# Shaping a minibinder against an Arcobacter DUF302 protein

The starting design is a 63-residue minibinder that lays two helices against a DUF302 domain-containing protein from Arcobacter.

Target sequence: MQYMEMTTKSVQEVIDSLKEISPKYKFGIQHIHNITETLKSKGIELENECQIVDICNPIIAEKFLSEDMSLSIVMPCKISVYTQDGETIIAMNSLVQLVDDINPDLIEIAQEVQEQLLEIIDEIK

Starting binder: NSSGGGEESKEFRRLIRMLIAALSRELLALLRMRRRTDDPEERKEITRAIRAVDAAIKALQAL

Here is the predicted structure of the unmutated complex.
Amino acid sequence: MQYMEMTTKSVQEVIDSLKEISPKYKFGIQHIHNITETLKSKGIELENECQIVDICNPIIAEKFLSEDMSLSIVMPCKISVYTQDGETIIAMNSLVQLVDDINPDLIEIAQEVQEQLLEIIDEIK
Amino acid sequence: NSSGGGEESKEFRRLIRMLIAALSRELLALLRMRRRTDDPEERKEITRAIRAVDAAIKALQAL
Repeated sequence: MQYMEMTTKSVQEVIDSLKEISPKYKFGIQHIHNITETLKSKGIELENECQIVDICNPIIAEKFLSEDMSLSIVMPCKISVYTQDGETIIAMNSLVQLVDDINPDLIEIAQEVQEQLLEIIDEIK
Repeated sequence: NSSGGGEESKEFRRLIRMLIAALSRELLALLRMRRRTDDPEERKEITRAIRAVDAAIKALQAL
């Protein structure tokens, strides 16, 4: 399941805001995948814009992995920023749901991370 | 039964997105409220509301 926000900002304006705000919450951006430009470089035109952000707090990543290495599959957290029907959408998966499906004992850590990511999304929208 | 189907489908998708976004904001408001709440019984009530919001989001995404 996903959480989302809608904004009048462009995809790039949201990405620039994310770069500015994420360090406030001790999250680093690992990678930004510009799907639209990648497809265009291969001769494929995508009607909408899409950028995917890999975002990580290394202290929290260590907490998860020291308990259960199998949780590596839900890392880094992803924020998707894309257009649809003329609107910009900021979306993330429920980390709590993803962690609950693998190791329910770690749900409290997942809740803390998810709350911080929702705060970031609320600030950048 | 005619040409309006595509536009109605877009409007329906927009309504679903608006509802999910509104519920996502409500989720954050509930999380902020729980953070400020020390009473264990009140925290349980807020947690039940959080679960209800999550269930509503999940149901809307299945439409």

The binder's first helix crosses the target strand running from Tyr3 to Met6 and reaches an acidic target helix bearing Glu115, Glu119 and Asp122. Its second helix covers the target's N-terminus. All structures and binding effects here are computed, with no experimental measurements behind them.

## Between the target's strand and helix

Problem: Binder Ala21 rests on target Met4 and Met6, and binder Leu27 on target Tyr3 and Leu118. What do A21L and L27Y do together?

Solution: The predicted effect is negative. Tyr27 adds a hydrogen bond to target Gln114, but Leu21 trades target Met4 for Glu5, and binder Arg17 leaves target Met4 and Ile89. The added bulk may disturb the helix's seating.

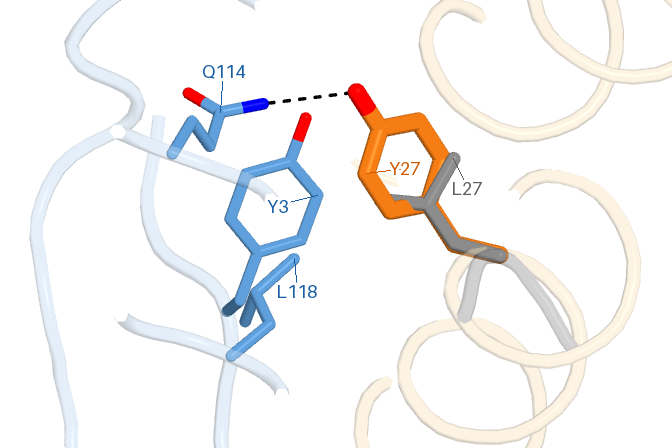
L27Y beside target Tyr3, Gln114 and Leu118, with the old side chain gray, the new one orange and target residues blue. Only one of the repeated predictions is pictured each time, with dashes for its possible hydrogen bonds; the discussion ignores those that don't recur across predictions.

Problem: What about A21W alone, at that same contact with target Met4 and Met6?

Solution: It is predicted to weaken binding greatly, and no reliable bound arrangement emerges. There is probably too little room against the strand for an indole ring.

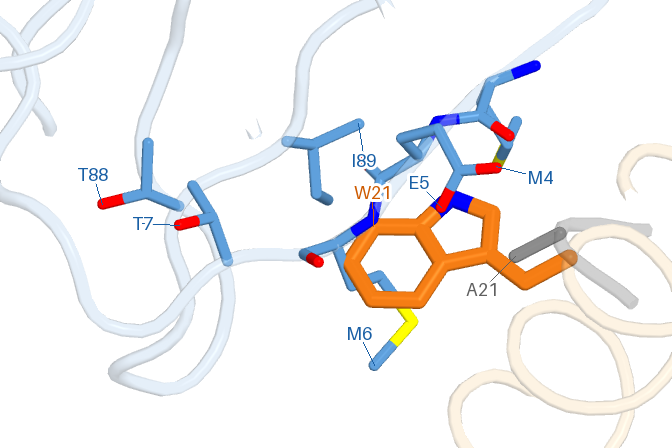
A21W laid onto the earlier design's pose, near target Met4, Glu5, Met6 and Ile89.

Problem: Binder Leu28 lies against target Leu118, Glu119 and Asp122. How does L28Y fare?

Solution: This change is computed to be highly unfavorable, leaving the binder's placement uncertain. A rigid ring may fit this site poorly.

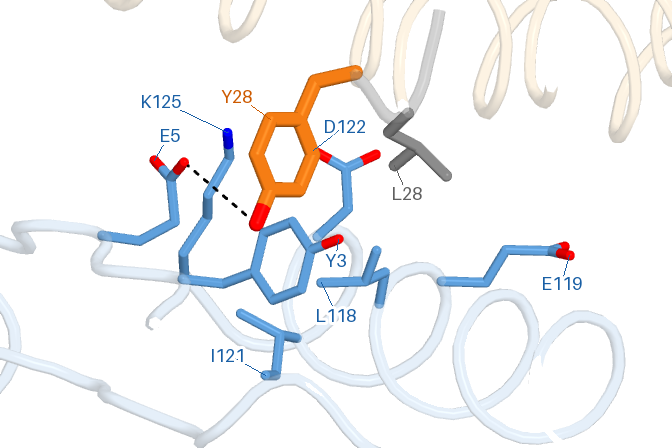
L28Y with target residues including Leu118, Glu119 and Asp122.

Problem: Binder Leu27 and Leu28 both touch target Leu118. What follows from L27A with L28M?

Solution: The modelled interface deteriorates. Met28 keeps leucine's partners, but Ala27 reaches only target Tyr3, and binder Arg32 and Arg35 lose salt bridges to target Asp122 and Glu119, respectively. New links from binder Arg34 to target Glu108 and Gln111 apparently cannot compensate.

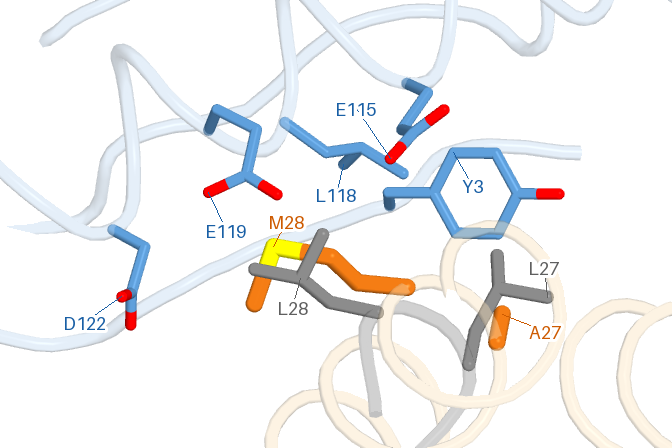
L27A and L28M among target Tyr3, Leu118, Glu119 and Asp122.

## Around target Gln111 and Glu115

Problem: Binder Leu31 leans on target Glu115. What does L31F do?

Solution: It is predicted to impair binding. Phe31 additionally touches target Leu118, and binder Arg34 pairs with target Glu115, so the contacts do not explain the result.

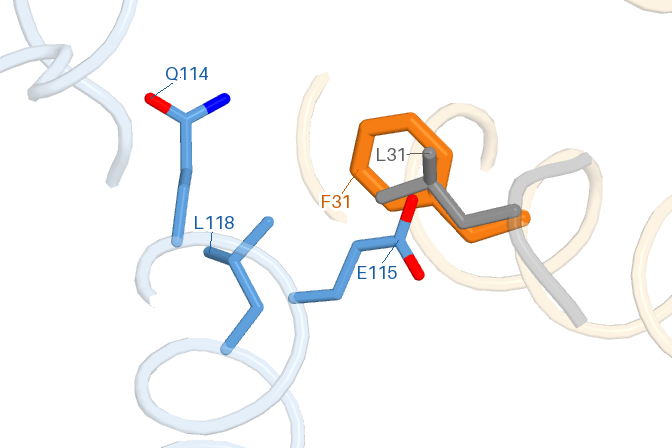
L31F beside target Gln114, Glu115 and Leu118.

Problem: Binder Arg34 has no steady partner on the target. Does R34L matter?

Solution: The predicted effect is positive, and this mutant replaces the starting design as the current lead. Leu34 only grazes target Gln111, which binder Leu31 now also contacts, while binder Lys58 loosens from target Met1. Leucine may help its neighbor settle against the target helix.

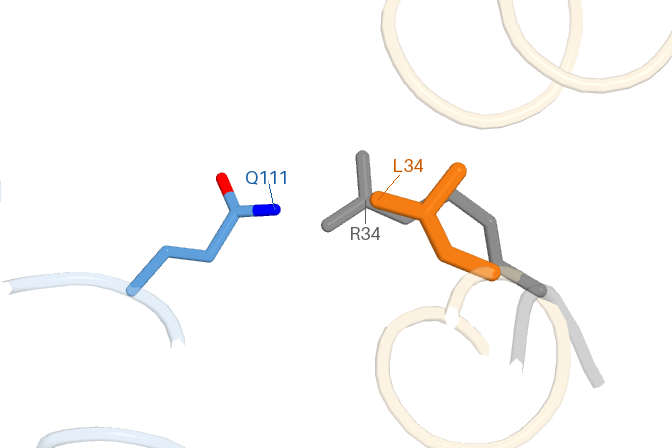
R34L beside target Gln111.

## Across the face of the target

Problem: Binder Arg17 touches target Met4, Gln84 and Ile89 and forms a salt bridge with Asp85, while binder Leu28 meets the acidic helix. What happens with R17E and L28A?

Solution: The pair is predicted to weaken binding severely, with no dependable placement of the binder. Repulsion from target Asp85, lost packing at position 28, or both could be responsible.

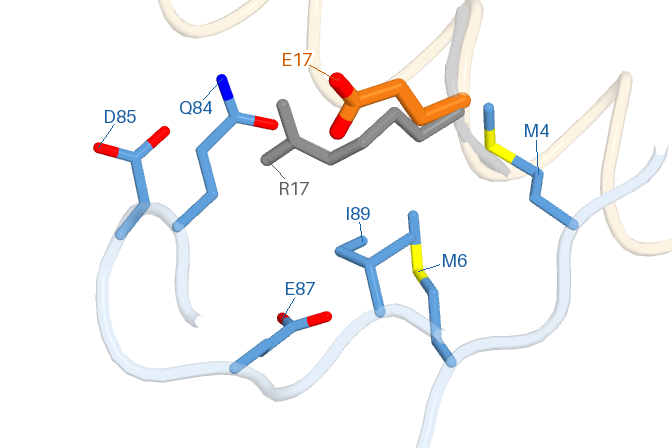
R17E near target Met4, Gln84, Asp85 and Ile89.

Problem: Binder Arg14 pairs with target Glu87 and hydrogen-bonds to the Asp85 backbone, while binder Leu31 spans target Gln111 and Glu115. How do R14K and L31V fare?

Solution: They are computed to be unfavorable. Lys14 merely rests on Asp85, and Val31 retains only Glu115. Shorter reach at either site may be the cause.

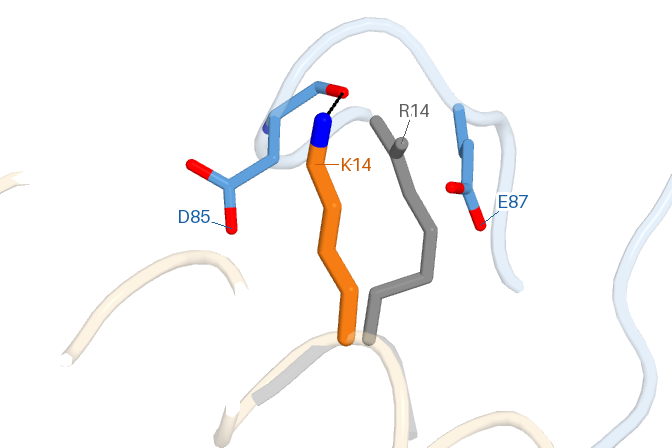
R14K beside target Asp85 and Glu87.

Problem: Binder Met18 sits on target Met6, and binder Leu31 on target Gln111 and Glu115. What comes of M18L with L31D?

Solution: The predicted effect is strongly negative, and the binding geometry is unresolved. A carboxylate beside Glu115 is a plausible cause, though M18L may contribute.

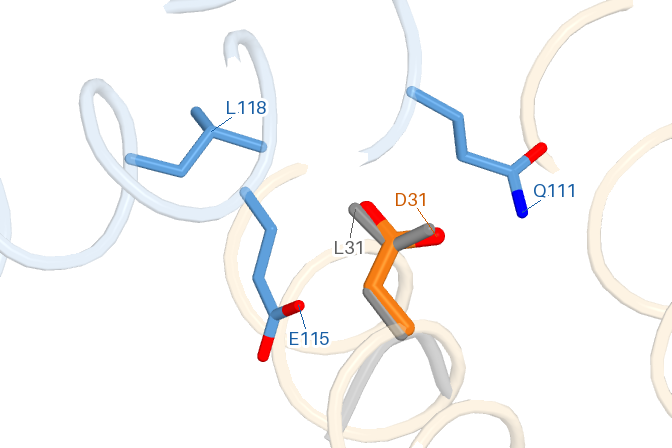
L31D laid onto the earlier design's pose, beside target Gln111, Glu115 and Leu118.

## The target's N-terminus and nearby strands

Problem: Binder Arg35 forms salt bridges with target Glu115 and Glu119, while binder Asp54 touches target Met1 and hydrogen-bonds to Tyr3. What do R35N and D54P bring?

Solution: The modelled interface deteriorates sharply. Asn35 offers only a hydrogen bond to Glu115, and Pro54 keeps Met1 but loses the Tyr3 bond. Proline may also distort the second helix.

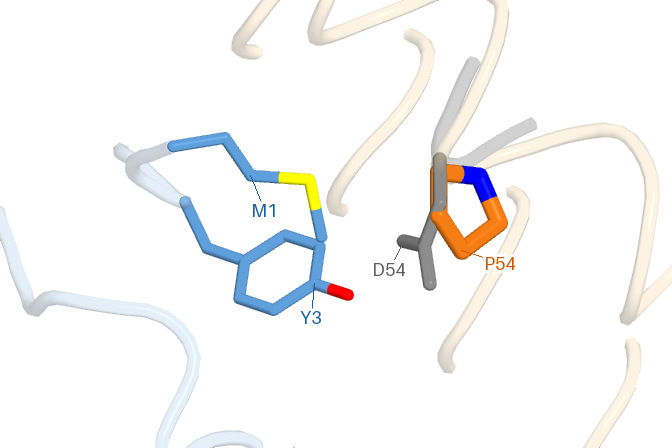
D54P beside target Met1 and Tyr3.

Problem: Binder Arg17 bonds with target Gln84 and Asp85, and binder Lys58 just brushes target Met1. Where do R17V and K58E take us?

Solution: Together they are predicted to strengthen binding, and both join R34L in the current lead. Val17 nestles among target Met4, Met6 and Ile89, while Glu58 rests on target Met1 and hydrogen-bonds to Gln97. These gains seem to outweigh the lost salt bridge, though neither change can be credited separately.

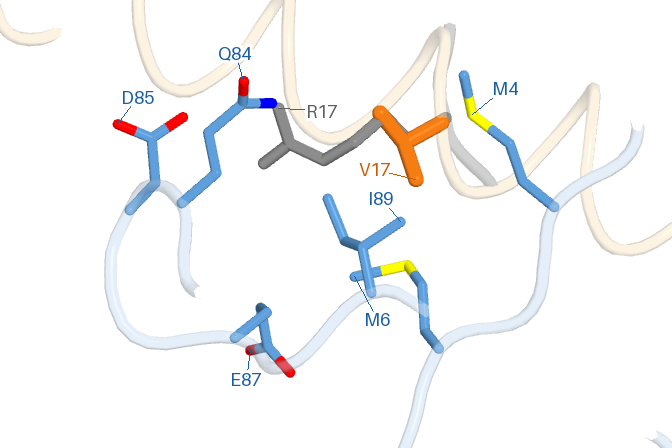
R17V among target Met4, Met6, Gln84, Asp85 and Ile89.

## Target Tyr3 and the acidic helix

Problem: Binder Leu27 contacts target Tyr3 and Leu118, and binder Leu28 contacts target Leu118, Glu119 and Asp122. What about L27V with L28K?

Solution: The modelled interface improves, and the current lead takes on both changes. Val27 keeps Tyr3. Lys28 preserves leucine's packing and adds salt bridges to Glu119 and Asp122, although binder Arg32 loses Asp122. A flexible hydrocarbon stem with a positive tip probably suits this mixed surface, but valine's share is unknown.

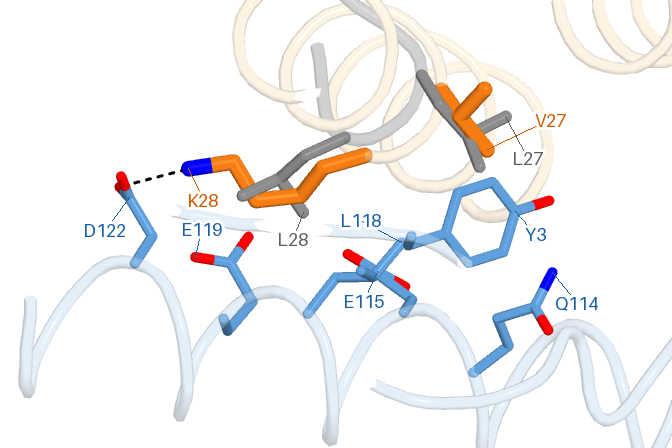
L27V and L28K among target Tyr3, Leu118, Glu119 and Asp122.

Problem: Binder Asp54 lies against target Met1 and Tyr3, hydrogen-bonding to the latter. What does the charge reversal D54K do?

Solution: It is predicted to impair binding greatly. Lys54 touches only Met1, and binder Leu31 loses target Gln111 and Gln114. Aspartate may therefore help position the binder beyond its own site.

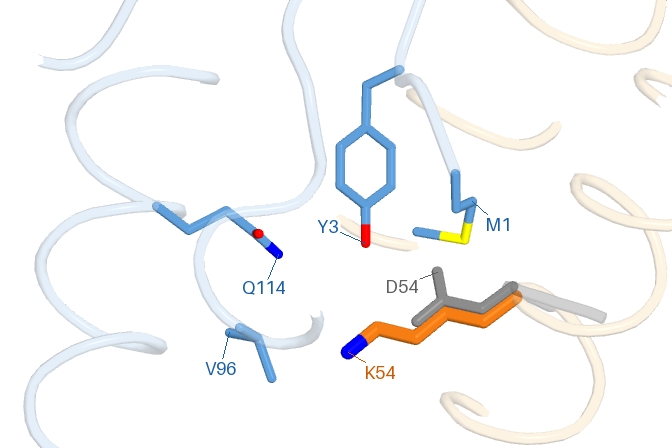
D54K near target Met1, Tyr3, Val96 and Gln114.

Problem: Binder Arg14 forms a salt bridge with target Glu87, as binder Lys28 does with target Glu119 and Asp122. How do R14H and K28R compare?

Solution: The predicted effect is about neutral, so the current lead stands. His14 hydrogen-bonds to Glu87, and Arg28 reproduces lysine's contacts, suggesting that either long cation can serve there.

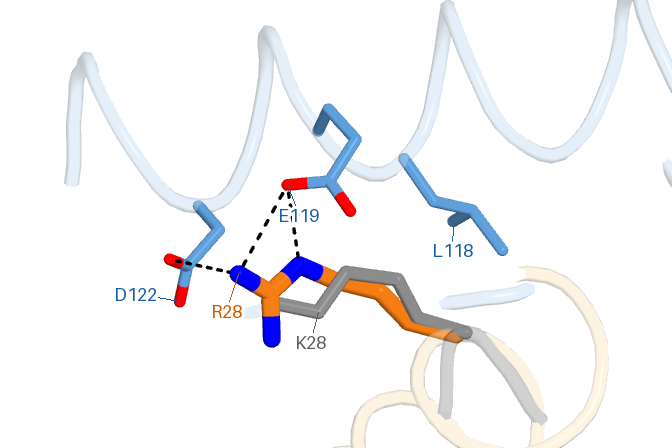
K28R beside target Leu118, Glu119 and Asp122.

Problem: Binder Ser24 touches target Tyr3 and hydrogen-bonds to the Met4 backbone, while binder Leu31 covers target Gln111, Gln114 and Glu115. What results from S24V with L31Q?

Solution: This mutant is computed to be very unfavorable. Val24 has no hydroxyl for the backbone bond, Gln31 keeps only Glu115, and binder Arg25 and Glu58 lose their links to target Glu5 and Gln97. Either change could unseat the binder.

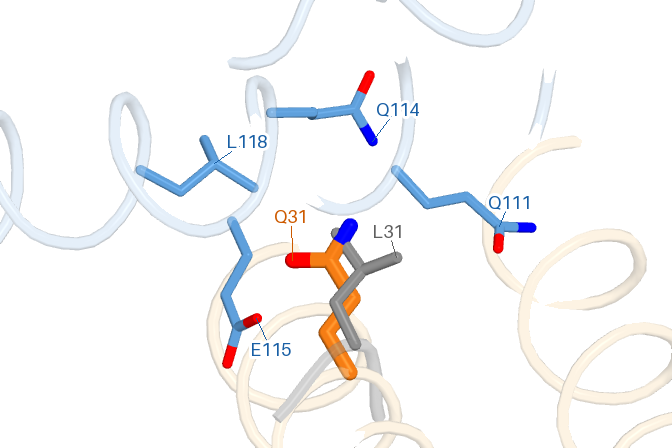
L31Q beside target Gln111, Gln114, Glu115 and Leu118.

Problem: With binder Leu31 on that same patch and binder Asp54 bonded to target Tyr3, what do L31D and D54N do?

Solution: They are predicted to weaken binding markedly. Asn54 retains the Tyr3 hydrogen bond, while Asp31 bonds to target Gln114, leaves Gln111 and lies against Glu115. Repulsion from Glu115 is a likely cost, and losing the charge at position 54 may be another.

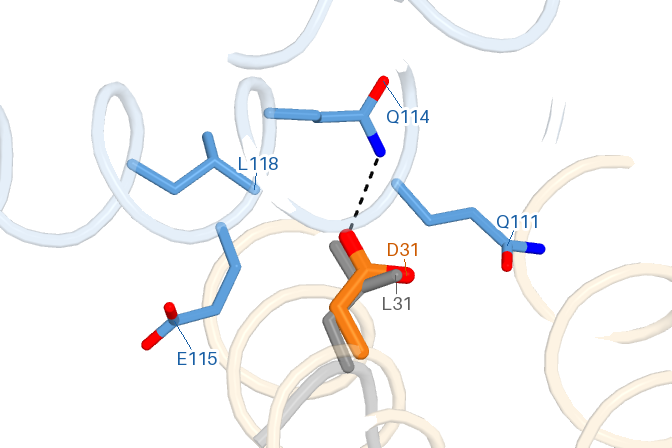
L31D beside target Gln111, Gln114, Glu115 and Leu118.

## What this target wants

The best design carries R17V, L27V, L28K, R34L and K58E. Its modelled interface is confident, and together these changes are predicted to improve binding greatly over the start.

Final binder: NSSGGGEESKEFRRLIVMLIAALSREVKALLRMLRRTDDPEERKEITRAIRAVDAAIEALQAL

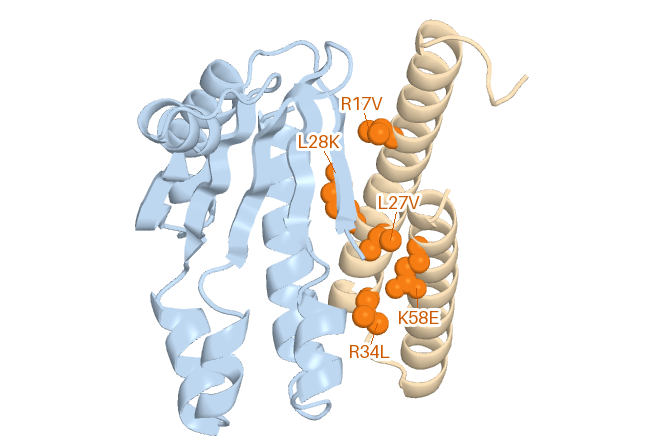
The whole final complex, with the target pale blue, the binder pale orange and side chains that differ from the start as orange spheres.

Along the target's strands, the predictions favor compact binder side chains: valine at 17 and 27, alanine at 21, and serine at 24 to bond with the backbone. Against the acidic helix, they favor lysine or arginine at binder position 28, leucine at 31 and 34, and retained arginines at 32 and 35. On the binder's second helix, they favor Asp54 facing target Tyr3 and Glu58 reaching target Gln97. Several of these preferences rest on paired changes, and that for Arg32 on contacts alone.

The clearest things to avoid, each computed in isolation, are tryptophan at binder position 21, tyrosine at 28, phenylalanine at 31 and lysine at 54. Paired changes also caution against an acid at 17, shorter or polar side chains at 31, and proline or asparagine at 54.